# Minibinder mutations against a four helix bundle protein

Target, a four helix bundle protein: MKNEVGMINTVADRVAADEAHATAHDRKLNREVSRQKAETEDAEWKRISKIPESSSDLIVITKVKKLGAYVIAATEKSPAKYRGVFVNRMQNYCLDALQDMLNANFIRPADAENRRLRAQYQTDALIKLKMLAYVAMVAQNAGCILLRQYKQISLQIGETVNLLSAWKKSDEEKWKRTQEV

Starting minibinder: DDDLKKERIDEFLEILKEQKKKSSNKEFYDAAEKSLEKFKKGEKLDIKELHKKADDEQPNLIMGIYINVI

The two are predicted to dock like this:
Amino acid sequence: MKNEVGMINTVADRVAADEAHATAHDRKLNREVSRQKAETEDAEWKRISKIPESSSDLIVITKVKKLGAYVIAATEKSPAKYRGVFVNRMQNYCLDALQDMLNANFIRPADAENRRLRAQYQTDALIKLKMLAYVAMVAQNAGCILLRQYKQISLQIGETVNLLSAWKKSDEEKWKRTQEV
Amino acid sequence: DDDLKKERIDEFLEILKEQKKKSSNKEFYDAAEKSLEKFKKGEKLDIKELHKKADDEQPNLIMGIYINVI
Repeated sequence: MKNEVGMINTVADRVAADEAHATAHDRKLNREVSRQKAETEDAEWKRISKIPESSSDLIVITKVKKLGAYVIAATEKSPAKYRGVFVNRMQNYCLDALQDMLNANFIRPADAENRRLRAQYQTDALIKLKMLAYVAMVAQNAGCILLRQYKQISLQIGETVNLLSAWKKSDEEKWKRTQEV
Repeated sequence: DDDLKKERIDEFLEILKEQKKKSSNKEFYDAAEKSLEKFKKGEKLDIKELHKKADDEQPNLIMGIYINVI
């Protein structure tokens, strides 16, 4: 089994980056900039959260839309050298996961083939969210996004994955009942 | 598949137990272990509780759960 804990044990790299950027004054300034950005992003989330749920039957689709909006906002001012390797990848994983979920939701599970295709799109979305998690971790370690932004992305990935996994499991339980005959 | 998932969870739990010994934030590791035991039994991960107890270094462990366990 792959040892992803080795990536987690790069604490020394993150501490070194913090020390390179931090004096007491610089830390205070960085926190104030982060607070202002968080207030702006909170106002945007409040606006998005008023989208009528009747336009979507699934909360997971709302969550991945919010995640994508946050990732786009969080990477807005990332240094240009990170655009191809981190920024575009993170944004595209969000939008592609959204596309997969829309495809899954569009497919009516009327026969076994459609049920299989629908489940495949749900799995494809999950893989893209895992890729987002990995790229966001490396991006934060490199300085592309702030620690606070990384924490928020981690929270929203977890919430989205919980709902996606529940959706897939609910479908599988329904289909097991119908397949038994 | 269910056996494979349980095996991945058990492997990650051993990593958490080892890292807990070196950490000053034992509360996070206790919460993560408890959450993974519940997940092993079919319950959802408590994402908010994990993030509430994390400090600056534990988000990588949470991401590791997403990548390797889920």

All structures and binding effects here come from computation, not from experiment.

## Phenylalanine in place of Arg8

The binder's Arg8, in helix 1, has no lasting contact with the target. With phenylalanine there, the model finds binding far less likely than for the starting design, our reference, and cannot place the binder reliably. The contacts don't explain this.

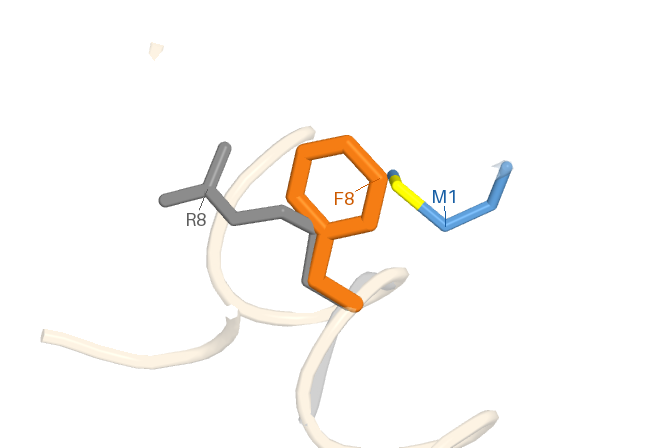
Phenylalanine (orange) in place of Arg8 (gray), overlaid on the reference pose, with target Met1 (blue). In every panel, a dashed line is a polar contact in that particular model; only those that persist from model to model count as bonds in the text.

## Phenylalanine in place of Leu45

Leu45, in a binder loop, hydrogen-bonds through its backbone to target Asn162. Phenylalanine brings a large predicted loss. No dependable pose remains, although the backbone atoms are still available, so leucine's side chain may help position the loop.

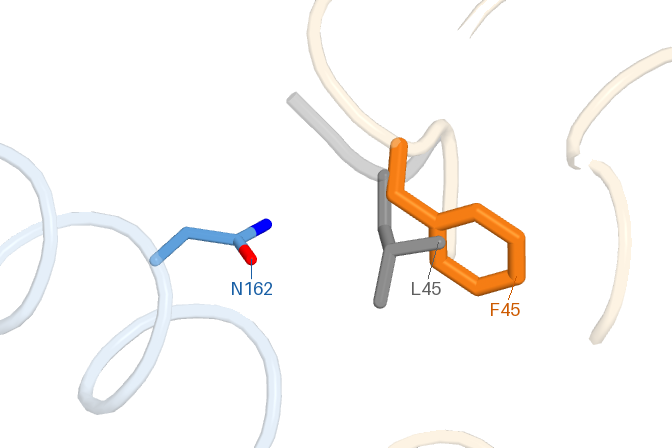
Phenylalanine in place of Leu45, with target Asn162.

## Aspartate in place of Glu11, alanine in place of Tyr66

The binder's Glu11 makes no regular contact. Its Tyr66, in helix 4, lies against target Ala133, Ser154, Ile157 and Gly158 and hydrogen-bonds to the Ser154 backbone. This variant is much less likely to bind, by the model, and its placement is uncertain. Removing the ring is the obvious suspect, but neither mutation is tested alone.

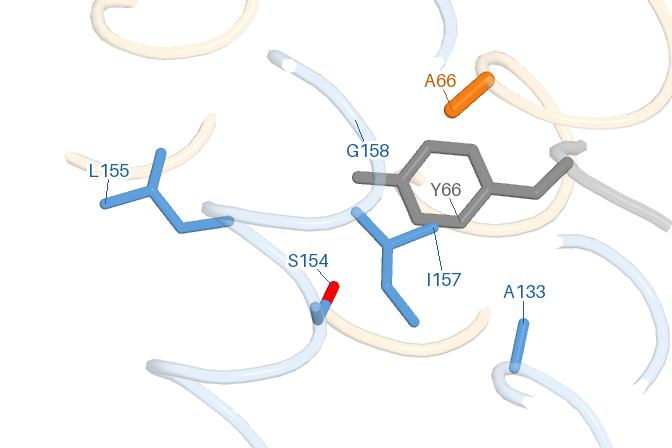
Alanine in place of Tyr66, with target Ala133, Ser154, Leu155, Ile157 and Gly158.

## Glutamine in place of Leu45

Glutamine replaces the binder leucine whose backbone bonds to target Asn162. The predicted loss is large, with no trustworthy pose. Since both an aromatic and a polar replacement fare badly, the loop probably needs leucine's shape as well as its hydrophobicity.

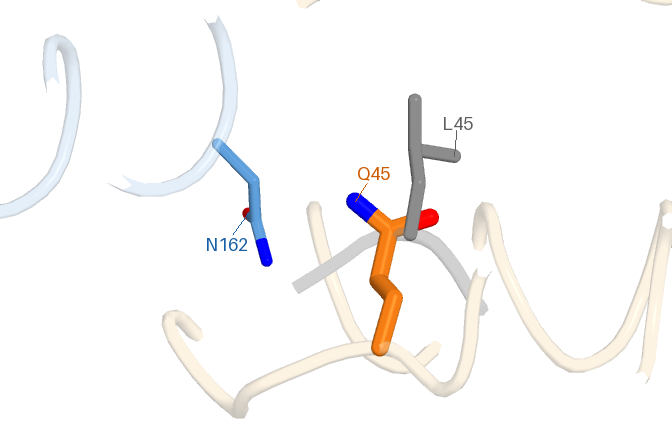
Glutamine in place of Leu45, with target Asn162.

## Arginine in place of Ile15

Ile15, in binder helix 1, has no consistent partner on the target. Arginine leaves predicted binding about level, and the reference stays. The new side chain finds no partner either, though the pose shifts and the binder's Tyr66 loses touch with target Ala133.

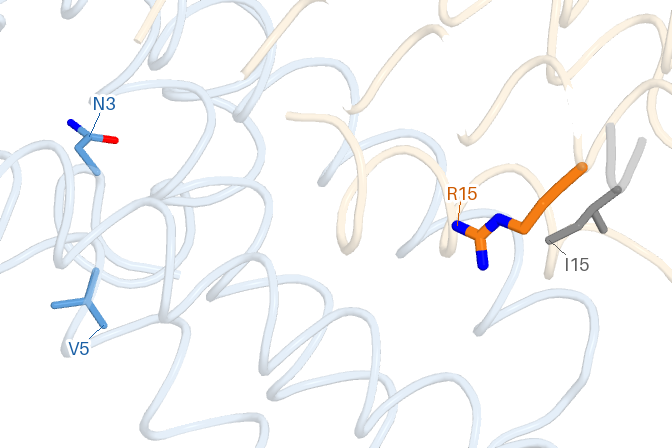
Arginine in place of Ile15, with target Asn3 and Val5.

## Valine in place of Ile70

Ile70, the binder's last residue, rests on target Val161. Valine gives a predicted gain, and this variant becomes the reference. The Val161 contact persists, so the shorter branched side chain may simply fit more comfortably.

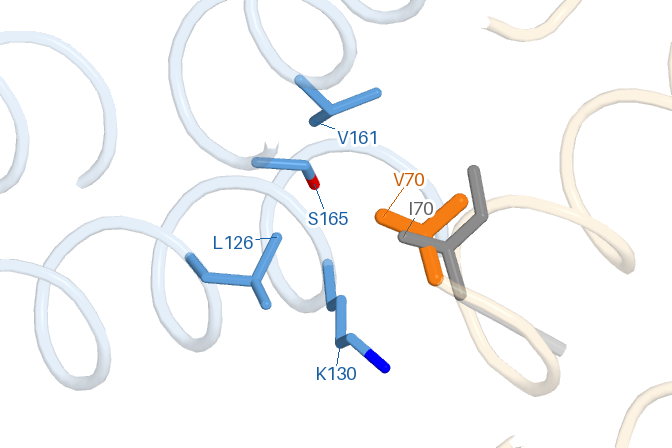
Valine in place of Ile70, with target Leu126, Lys130, Val161 and Ser165.

## Serine in place of Ile47, asparagine in place of Lys48

In binder helix 3, Ile47 covers target Leu155 and Gly158, while Lys48 only grazes target Glu159. Together the mutations make binding far less likely, by the model, which settles on no pose. Small, polar serine is probably a poor cover for that nonpolar patch, but asparagine could contribute too.

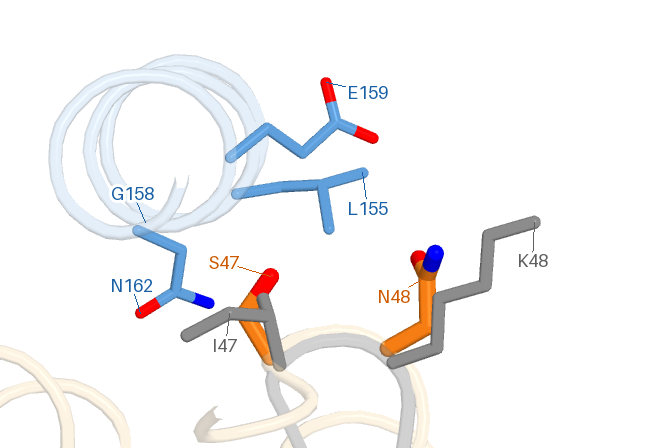
Serine and asparagine in place of Ile47 and Lys48, with target Leu155, Gly158, Glu159 and Asn162.

## Alanine in place of Val70

The binder's Val70 sits against target Val161. Trimming it to alanine causes a large predicted loss and leaves the docking uncertain. The position seems to have a best size: isoleucine may be more than it needs, and a lone methyl group too little.

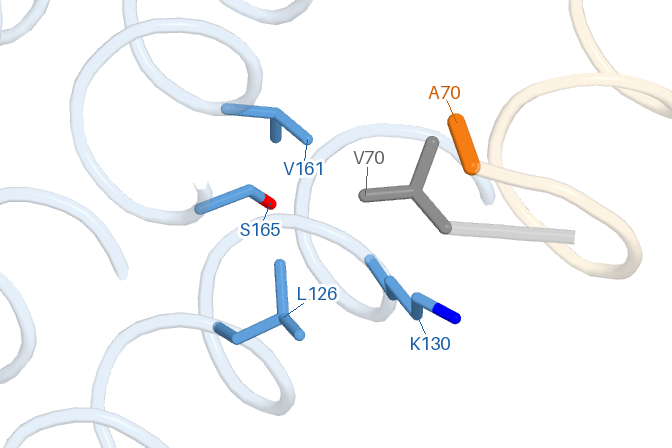
Alanine in place of Val70, with target Leu126, Lys130, Val161 and Ser165.

## Lysine in place of Ile67

Ile67, in binder helix 4, contacts target Ala133 and Tyr134 and makes a backbone hydrogen bond to target Lys130. The lysine variant is much less likely to bind, by the model. It has no reliable pose, plausibly because it puts a positive charge on a hydrophobic patch beside another lysine.

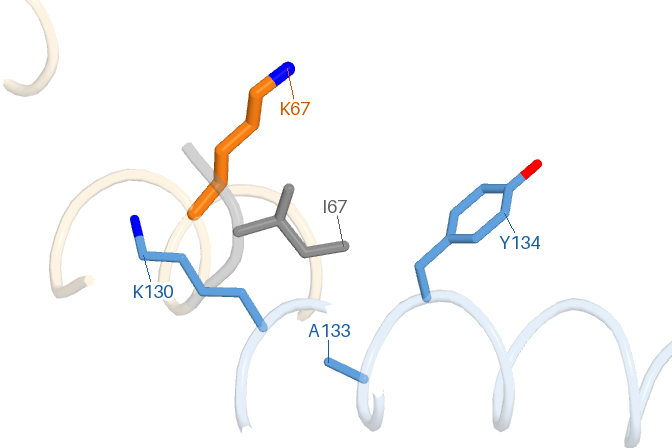
Lysine in place of Ile67, overlaid on the reference pose, with target Lys130, Ala133 and Tyr134.

## Phenylalanine in place of Lys44

The binder's loop residue Lys44 leans on target Asn162. With phenylalanine, the model finds binding more likely, so the mutation joins Val70 in the reference. The ring keeps the Asn162 contact and also reaches target Ala166, probably burying more of that helix's surface than flexible lysine does.

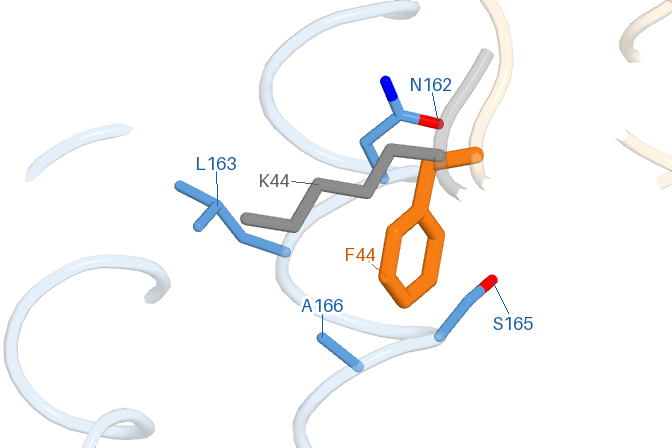
Phenylalanine in place of Lys44, with target Asn162, Leu163, Ser165 and Ala166.

## Alanine in place of Met63, valine in place of Tyr66

In binder helix 4, Met63 nestles among target Ala133, Tyr150, Ser154 and Ile157. Tyr66 lies along target Ser154, Ile157 and Gly158, hydrogen-bonding to the backbone at Ser154 and Gly158. Shrinking both yields a predicted loss.

Ala63 only brushes Ala133 and Tyr150, while Val66 meets target Val161 and makes a backbone hydrogen bond to target Lys130. Elsewhere, binder Phe44 gains a contact with target Leu163, binder Lys48 a salt bridge to target Glu159, and binder Pro59 a backbone hydrogen bond to target Tyr150. These additions apparently cannot make up for the lost central packing.

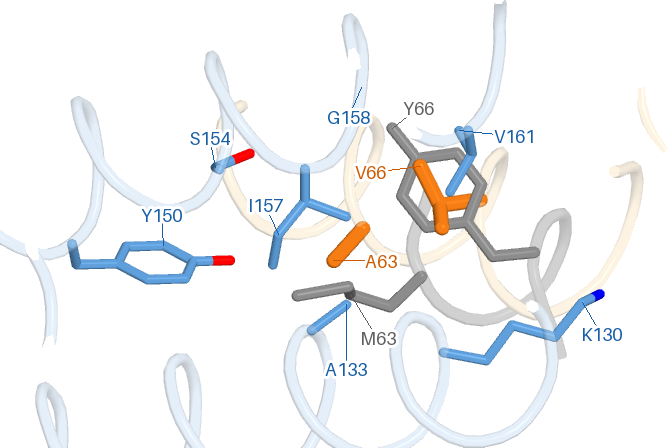
Alanine and valine in place of Met63 and Tyr66, with target Lys130, Ala133, Tyr150, Ser154, Ile157, Gly158 and Val161.

## Arginine in place of Leu45, alanine in place of Met63

These mutations alter the binder's loop at target Asn162 and its methionine among target Ala133, Tyr150, Ser154 and Ile157. The result is a large predicted loss, with no convincing pose. Arginine may disturb the loop, in keeping with the other Leu45 replacements, but its effect cannot be separated from alanine's.

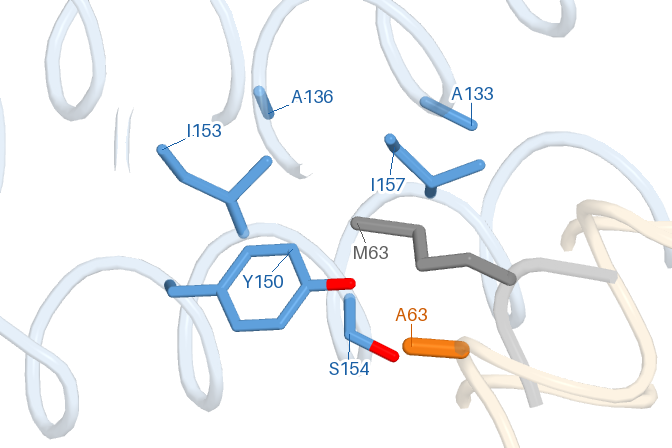
Alanine in place of Met63, overlaid on the reference pose, with target Ala133, Ala136, Tyr150, Ile153, Ser154 and Ile157.

## Threonine in place of Ile9, valine in place of Ile47

The binder's Ile9, in helix 1, has no persistent contact, while its Ile47 covers target Leu155 and Gly158. This pair is more likely to bind, by the model, and both mutations enter the reference. Thr9 also stays clear of the target, and Val47 keeps both partners. Valine preserves the nonpolar character that serine lacks, but the contacts don't show which mutation brings the gain.

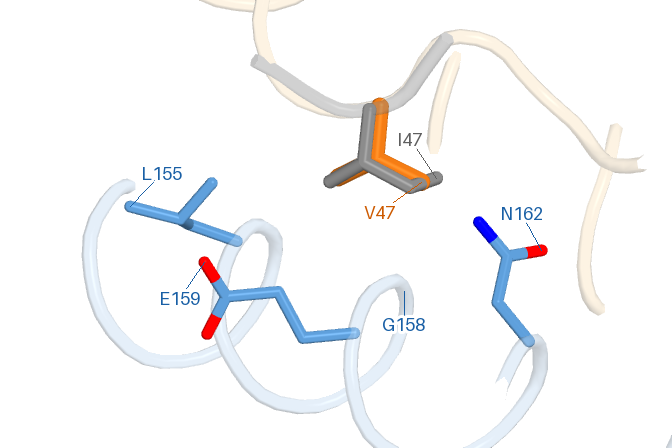
Valine in place of Ile47, with target Leu155, Gly158, Glu159 and Asn162.

## Valine in place of His51

His51, in binder helix 3, touches target Ser154 and Leu155, hydrogen-bonding to the serine and to the leucine's backbone. Valine makes binding less likely, by the model.

It contacts target Lys151 and Leu155 but cannot form histidine's hydrogen bonds, which probably accounts for the loss. Binder Ala54 gains a backbone hydrogen bond to Lys151, but binder Asp56 loses its salt bridge to that lysine, and binder Phe44 parts from target Ser165.

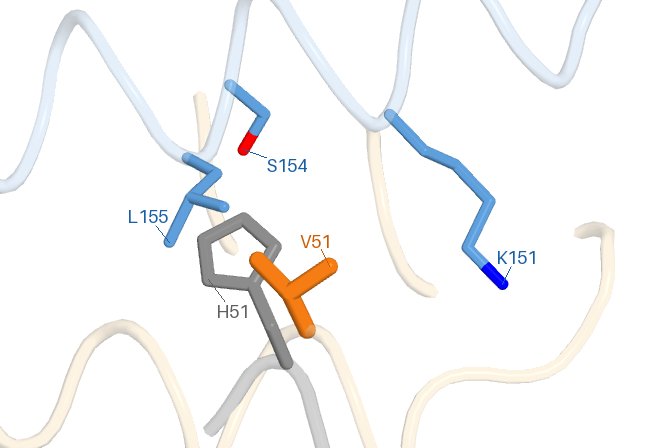
Valine in place of His51, with target Lys151, Ser154 and Leu155.

## Histidine in place of Asn68

Although Asn68 is in binder helix 4, it does not steadily engage the target. Histidine brings no clear predicted gain or loss and is not kept. It makes no lasting contact either, so it probably points away from the interface.

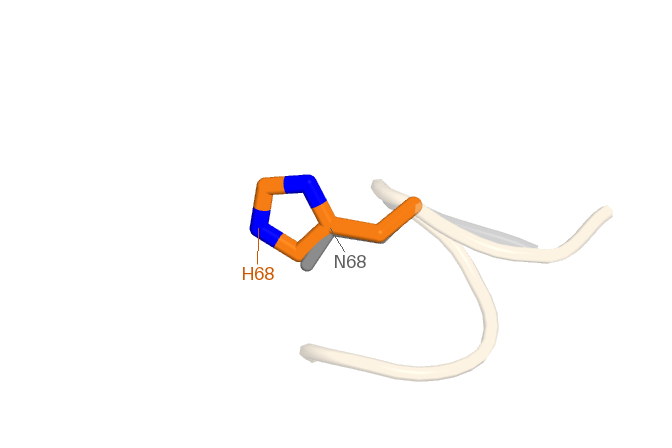
Histidine in place of Asn68, with no target residue near enough to show.

## Phenylalanine in place of Ile15

The binder's Ile15, which lacks a regular target contact, now becomes aromatic. Predicted binding is essentially unchanged, and isoleucine stays. Like arginine, phenylalanine finds no partner, suggesting a tolerant position outside the interface.

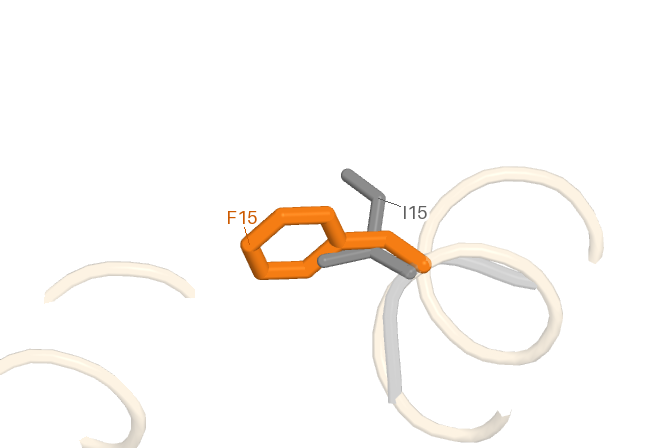
Phenylalanine in place of Ile15, with the old binder overlaid on the new pose and no target residue near enough to show.

## Lysine in place of Gly64

Gly64, in binder helix 4, has no stable target contact. Adding a lysine side chain produces a predicted loss. Lys64 gains no partner, and binder Val70 comes off target Val161, so the extra bulk or charge may displace the binder's tail.

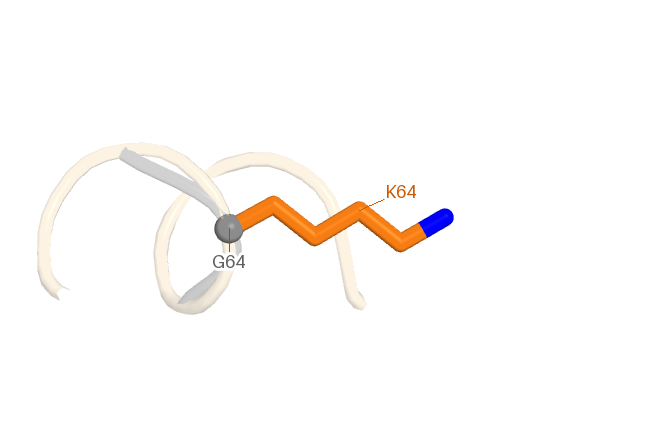
Lysine in place of Gly64, with no target residue near enough to show.

## The resulting design

The best design carries threonine in place of Ile9, phenylalanine in place of Lys44, and valines in place of Ile47 and Ile70. By the model, it is far more likely to bind than the starting design, and its interface is confidently predicted.

Final sequence: DDDLKKERTDEFLEILKEQKKKSSNKEFYDAAEKSLEKFKKGEFLDVKELHKKADDEQPNLIMGIYINVV

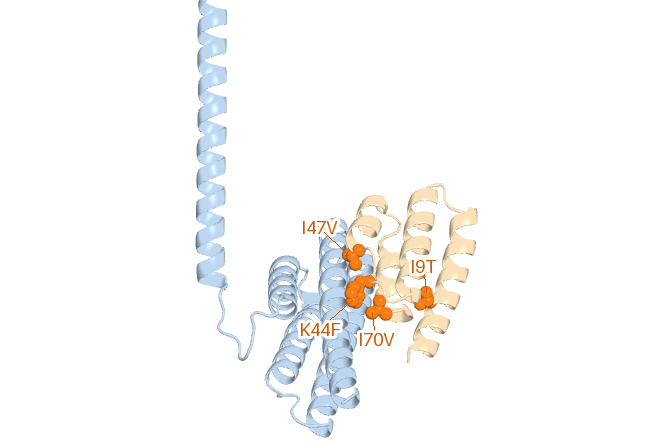
The final complex, target pale blue and binder pale orange, with side chains that differ from the start as orange spheres.

## What this target wants from a binder

The predictions favor large, uncharged side chains on binder helix 4: Met63, Tyr66 and Ile67 cover target Ala133, Tyr134, Tyr150, Ile153, Ser154, Ile157 and Gly158. Compact branched residues suit two other patches, with binder Val47 on target Leu155 and Gly158, and binder Val70 on target Val161. In the binder's loop, the model prefers an aromatic ring at 44, against target Asn162, Ser165 and Ala166, and leucine at 45.

Polar contacts complete the modelled interface. Binder His51 hydrogen-bonds to target Ser154 and the Leu155 backbone, and is preferred over valine. Binder Asp56 pairs with target Lys151, and binder Asn60 with target Tyr150, though neither is mutated here.

The predictions argue against replacing the binder's Leu45, shrinking Met63 and Tyr66 together, trimming position 70 to alanine, or putting lysine at 64 or 67. Binder positions 15 and 68 tolerate the mutations tried, but Arg8 and Gly64 show that a residue without steady target contacts is not necessarily free to change.